Reading a minibinder's interface with Rhombotin-2

A methionine sits on an exposed strand of Rhombotin-2, offering a flexible, greasy side chain right beside backbone that a partner can pair with. We follow a 94-residue minibinder against this site. All the structures and binding outcomes here come from computation, and none has been measured.

The target: MSPLSMALEREPVDEVLQIPPSLLTCGGCQQNIGDRYFLKAIDQYWHEDCLSCDLCGCRLGEVGRRLYYKLGRKLCRRDYLRLFGQDGLCASCDKRIRAYEMTMRVKDKVYHLECFKCAACQKHFCVGDRYLLINSDIVCEQDIYEWTKINGII

The starting binder: GEDEDEELHLFMLDGKPLKIYLNDGTMKLESDDRELTFSGYEDNPEADAEQALNYMFGENASKNPEFKKIKKKMIKKLKKFLKEEEKEELIIVQ

Modelled complex:
């Protein structure tokens, strides 16, 4: 079941609306809206500058931005994902991968991008580079012999 | 049908396919034995596409002409998603 916040879209409406003046009260500042342009969101009307994220305060009424509404909060995408995103677990560092972070997956293991690197030389891997996955460690083909020796595997 | 859930785009790079999916704001790049995933979190499609390509294919991959068409397509898809998921109404009163 989709969260209610995912059903709220930010979309400009170009049509003229016939609204009684007594209904044009800003949901943010509670003042009358006398501006030529204003926003409609979450069953309320807003000055363009008054529709903001409840957590970080960024403006949500700009074209190309999204409003997420959940549990009484209006949020930007970043803060929505911070509060309600589903986190993963990095196979290398064993720390949370926040829902807003980029990840690299190999087989059944997931890594932060910065953690997807050789355990011996700390270099990142490009597509085509050869490596071995040993438990959760990733080791360059060229470093594998010394790494396994140091770690007591051979 | 449904036109927003998942898209598959195939490109041939060095004889290996690069598959690109976009599903509910999450883009996945799959090639060889790995899959890079991101959600366009910063609302900066160009930077996200560049970072994704550089982490998968090398530090300067996003500037390589071989990836120019792929990068433009990634950016276009991300921008289209952000525009389609906007939840703002601009009401004009005259």

That methionine is the target's Met104, and the binder's Arg34 and Leu36 rest against it. The binder's Glu35 and Thr37, on the same fourth strand, pair their backbones with the target's Arg105 and Thr103. The binder's first helix covers the target's Met102, Leu113 and Val127, and its tail trails over a separate patch. Each design is made from the best so far, the parent, and compared with it.

With R34N, F57R, E86K and K87E, predicted affinity is sharply reduced. The binder's Arg34 had lain across the target's Met104, Phe116 and Val127, and its Phe57 against Val127. Both swaps give up nonpolar surface, but the variant has no reliable placement, and the tail's two charge reversals could also contribute.

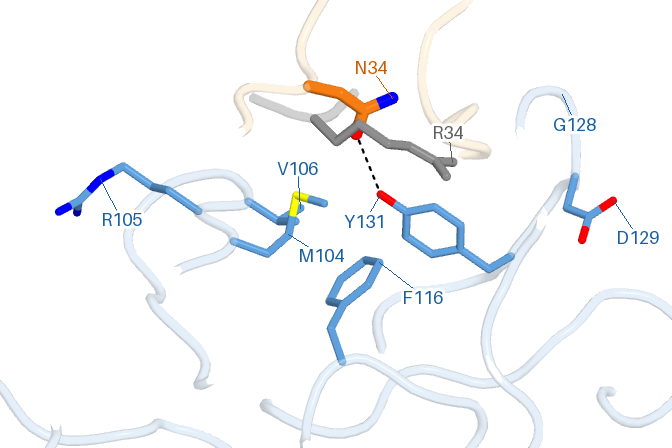
R34N near the target's Met104, Arg105 and Phe116, with the old side chain gray, the new one orange and target residues blue. Each close-up shows one of several predicted models, with close polar atoms joined by dashes; the text goes by what most predictions agree on, which may be fewer bonds.

The L90I variant's predicted binding parallels the parent's. In the tail, Leu90 touched the target's Leu39; the binder repositions, and Ile90 finds no lasting partner. That contact seems dispensable.

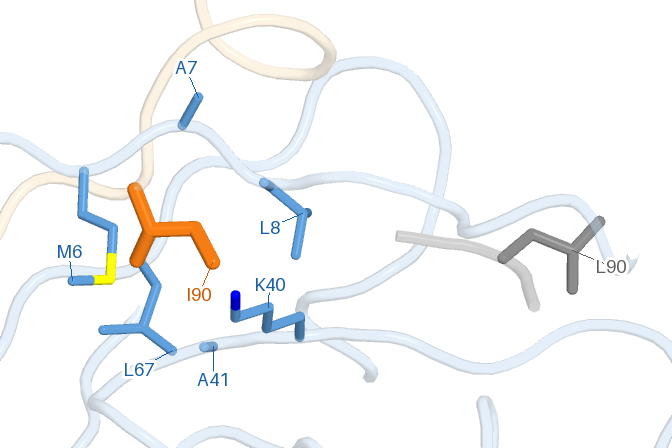
L90I near the target's Lys40, Ala41 and Leu67, with the old binder laid onto the new pose.

After D33W, L36V, K87R and E88Q, the binder is expected to hold on far more loosely. Its Asp33 had hydrogen-bonded to the target's Tyr131, and its Leu36 had met Met104 and Leu113. A bulky tryptophan might crowd the loop, but no dependable complex emerges to show which swap matters.

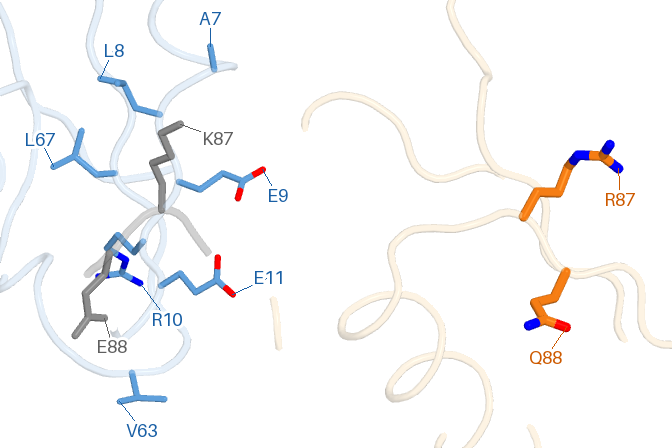
E88Q and K87R near the target's Arg10, Glu11 and Val63, with the variant laid onto the earlier pose.

Computed affinity drops steeply with R34I, Y41L, F81E and E86Q, and the docking becomes uncertain. Isoleucine cannot make Arg34's hydrogen bonds to the backbone of the target's Phe125 and Cys126, and the binder's Tyr41 had leaned on the target's Arg77. F81E puts a charge in the second helix, which might disturb the fold. The effects cannot be separated.

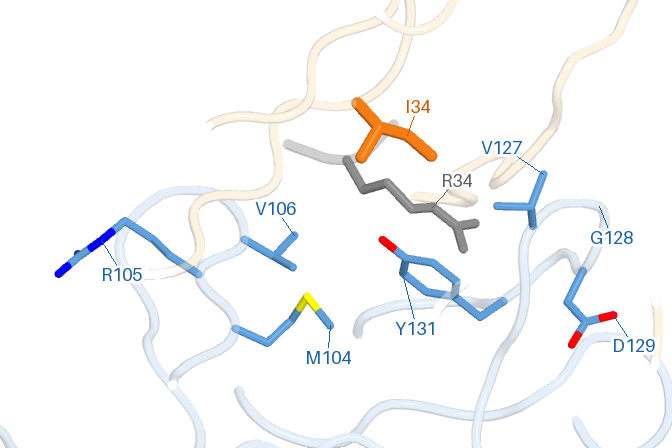
R34I near the target's Met104, Val106 and Val127.

The E88G variant matches the parent in modelled binding. In a rearranged complex, the tail trades Glu88's contact with the target's Glu11 for a backbone hydrogen bond to Ala7, apparently an even exchange.

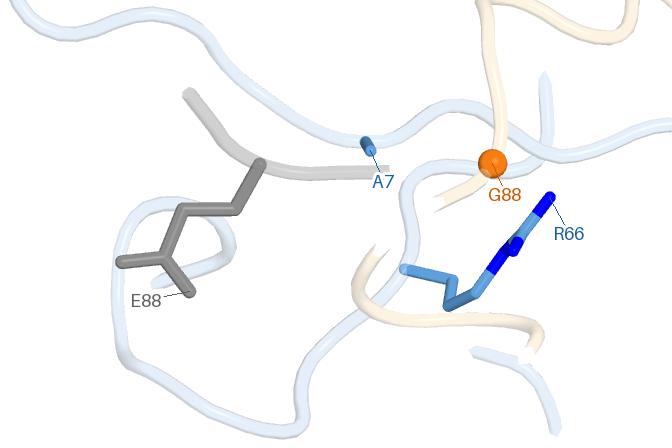
E88G near the target's Ala7 and Arg66, with the old binder laid onto the new pose.

After D33G, the binder is predicted to hold on more tightly, and this becomes the parent. The loop gives up its hydrogen bond to the target's Tyr131, and Gly33 only grazes Arg105 and Val106. As the binder resettles, its Asp43 forms a salt bridge with the target's Arg65, its Phe81 meets Arg66 and its Leu82 meets Gly64, while its Ile92 and Val93 let go. Glycine's flexibility plausibly permits a better overall seating.

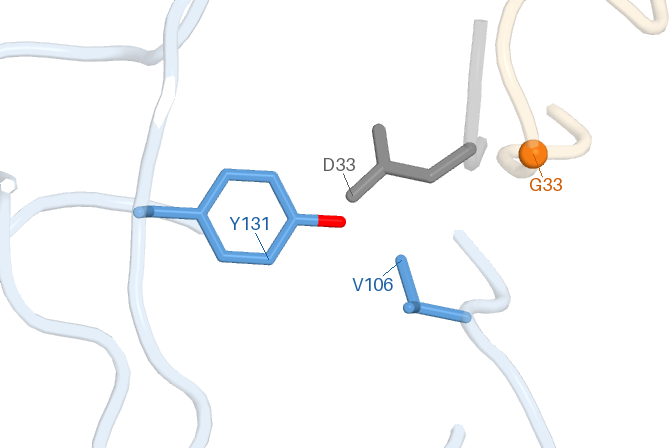
D33G near the target's Val106 and Tyr131.

Predicted affinity is essentially unchanged by S39P. The proline keeps this loop's backbone hydrogen bond to the target's Arg77 and adds contacts with Tyr100, Glu101 and Met102. The binder moves, and its Ser31 leaves the target's Val127. The extra contact brings no net gain, so the parent stays.

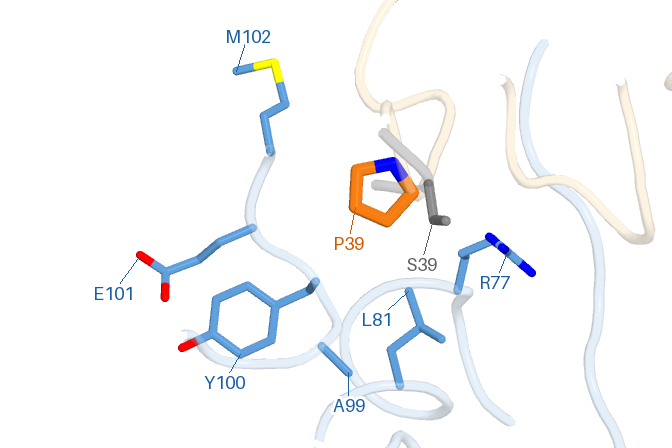
S39P near the target's Arg77, Tyr100 and Met102.

The M56Y variant falls far short of the parent in computed binding. Tyr56, in the first helix, still touches the target's Val127 but loses the backbone hydrogen bond Met56 made to it. The binder's Lys16, Ser31 and Asp32 lose contact with that valine too. The rigid ring probably pries open a snug fit.

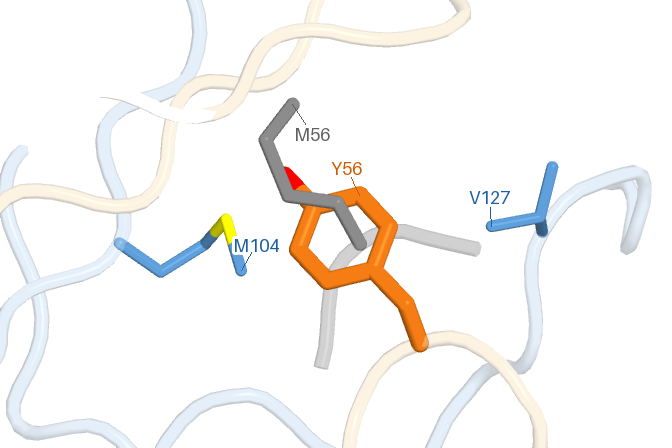
M56Y near the target's Met104 and Val127.

After Y55I, F57N, E84L and E88L, the modelled hold is much looser, with no convincing docked arrangement. The binder's Tyr55 had touched the target's Leu113 and His124 and hydrogen-bonded to Glu114, and its Phe57 had met Val127. Both glutamates were marginal, so I suspect the helix swaps, though neither is isolated.

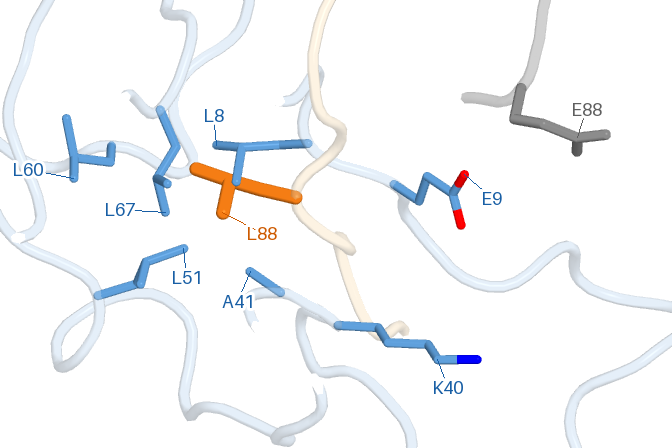
E88L near the target's Leu8, Lys40 and Leu67, with the variant laid onto the earlier pose.

Predicted affinity is reduced by E85R. In the parent, the binder's Glu85 has no stable partner, whereas Arg85 lands against the target's Arg66. The binder shifts, and its Phe81 loses Arg66. Repulsion between the arginines is a likely cause.

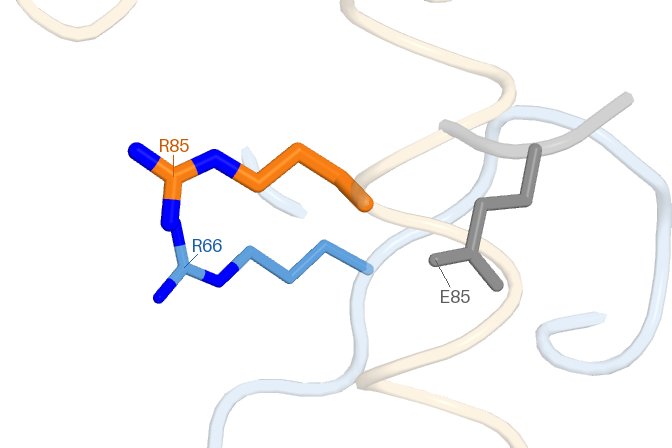
E85R near the target's Arg66, with the old binder laid onto the new pose.

The variant with K16F, D32I, L36N and F81D badly underperforms the parent in predicted binding and cannot be placed with confidence. All four positions had been engaged: Lys16 and Asp32 at the target's Val127, Leu36 at Met104 and Leu113, and Phe81 at Arg66. Asparagine seems ill suited to Leu36's greasy patch, and isoleucine cannot copy Asp32's hydrogen bond to Gly128, but the blame remains unassigned.

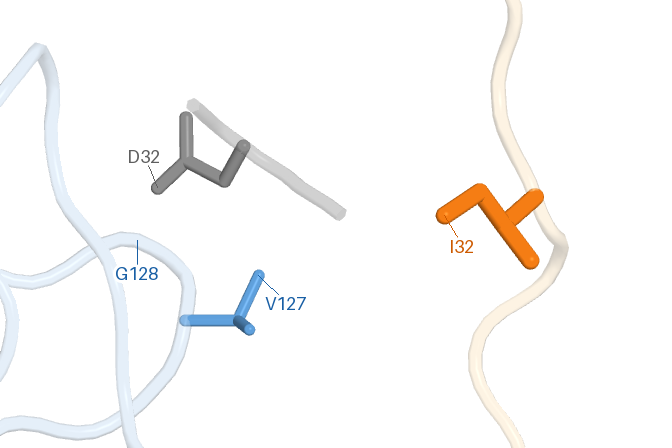
D32I near the target's Val127 and Gly128, with the variant laid onto the earlier pose.

After G33Y, Y41F, A52E and E88F, the expected grip is far weaker, and no trustworthy complex forms. The original residues only brushed the target, so lost contacts explain little. Tyrosine may restrict the glycine loop, or glutamate may fit poorly beside the target's Met102.

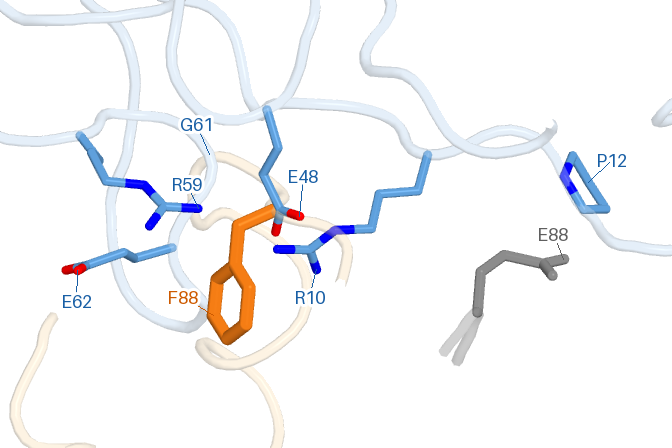
E88F near the target's Arg10, Pro12 and Glu48, with the variant laid onto the earlier pose.

Computed affinity stays about level with L82H. Histidine meets the target's Gly64 just as leucine did, suggesting that this spot on the second helix tolerates some polarity.

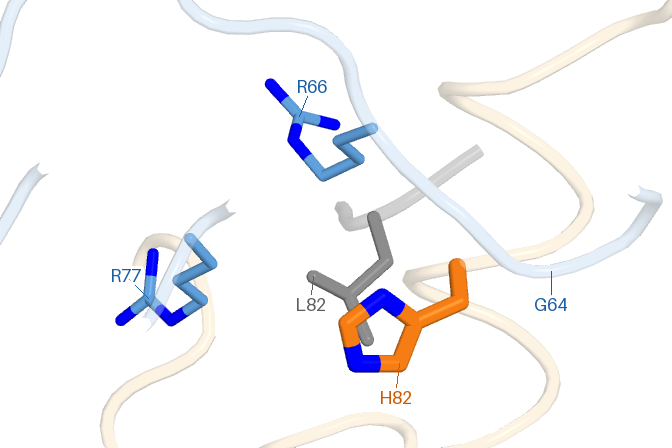
L82H near the target's Gly64, Arg66 and Arg77.

The variant with R34K, L36M, E42S and V93S trails the parent by a wide margin in predicted binding, and its position is unresolved. The two strand swaps look conservative but alter the cover over the target's Met104. Serine also cannot keep the salt bridge from the binder's Glu42 to the target's Arg65. Any of these could matter.

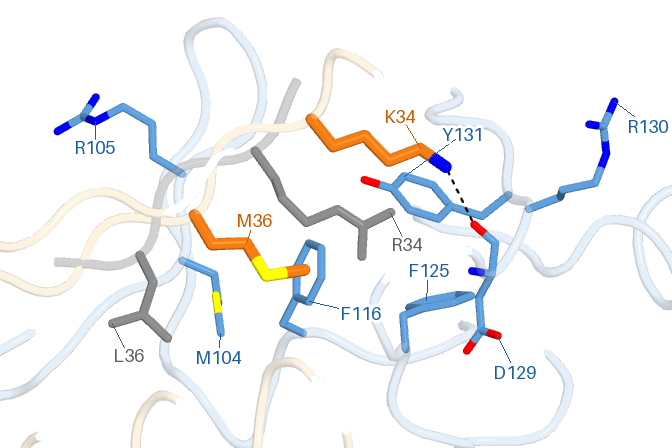
R34K and L36M near the target's Met104, Phe116 and Phe125.

After G25Y, the binder is modelled to hold on far more loosely. Gly25 made a backbone hydrogen bond to the target's Arg77, whereas tyrosine merely lies against it. The binder is displaced and loses the links from its Ser39, Asp43 and Phe81 to the target's Arg77, Arg65 and Arg66. This loop seems to lack room for a ring.

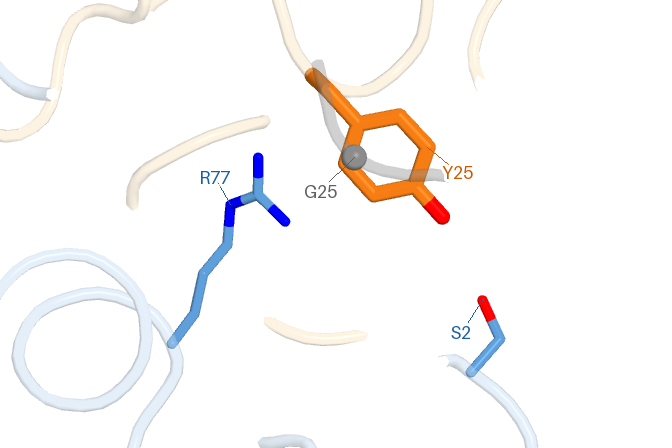
G25Y near the target's Ser2 and Arg77.

Predicted affinity falls heavily with L36V, E42K, Y55F and E88D. Val36 keeps leucine's partners, and Phe55 reaches more of the target's hydrophobic surface but loses the hydrogen bond to Glu114. Lys42 gives up glutamate's bonds to the target's Arg65, Arg77 and Arg78. The lost polar pairings are plausible culprits, though neither is tested alone.

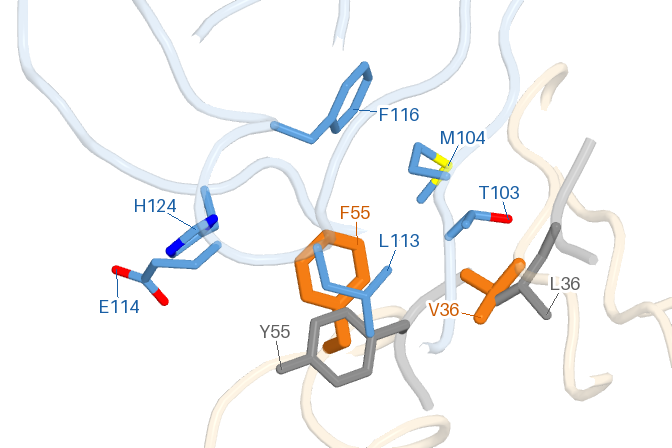
Y55F and L36V near the target's Met104, Leu113, Glu114 and Phe116.

The variant with L8I, R34I, Y55K and L90I outperforms the parent in predicted binding and replaces it. Lys55 stays against the target's Leu113 and forms a salt bridge with Glu114. Ile34 keeps only Phe116 among the arginine's partners, Ile90 meets the target's Tyr37, and Ile8 stays off the interface. The salt bridge is an attractive explanation, but no single swap can take the credit. R34I also appeared in a much poorer design, so its surroundings evidently matter.

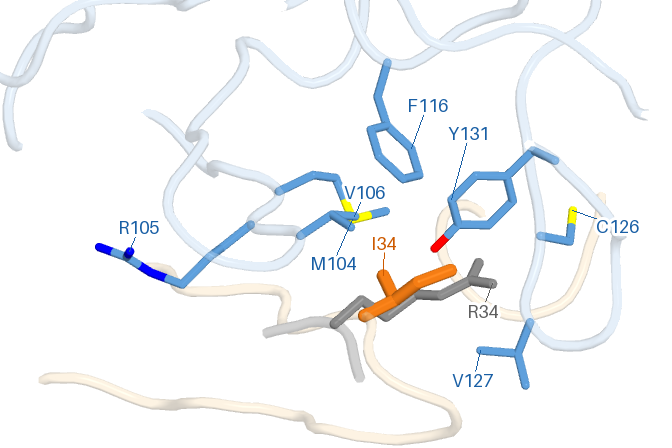
R34I near the target's Met104, Phe116 and Val127.

This is the best design overall, carrying L8I, D33G, R34I, Y55K and L90I. It has a confidently modelled interface and far better predicted binding than the start.

Its sequence: GEDEDEEIHLFMLDGKPLKIYLNDGTMKLESDGIELTFSGYEDNPEADAEQALNKMFGENASKNPEFKKIKKKMIKKLKKFLKEEEKEEIIIVQ

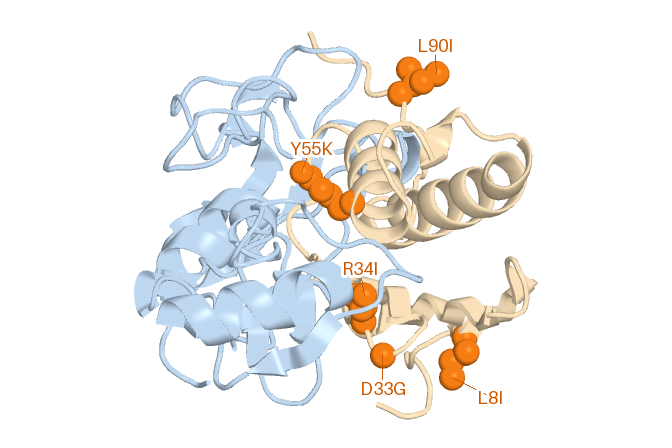
The final complex, with the target pale blue, the binder pale orange and side chains that differ from the start as orange spheres.

The predictions favor a binder that pairs its Glu35 and Thr37 with the target's strand and covers the neighboring greasy surface: Leu36 on Met104, Phe38 on Met102, Ile34 on Phe116, and Met56 and Phe57 on Val127. Position 34 need not be arginine. At 55, the better designs have a side chain that both touches the target's Leu113 and bonds to Glu114, as tyrosine and lysine do.

They also favor glycine at binder positions 25 and 33, and acids at 42 and 43 facing the target's arginine-rich patch. Positions 39, 82, 88 and 90 each tolerate at least one substitution. The clearest things to avoid are a tyrosine ring at 25 or 56 and a positive charge at 85, beside the target's Arg66.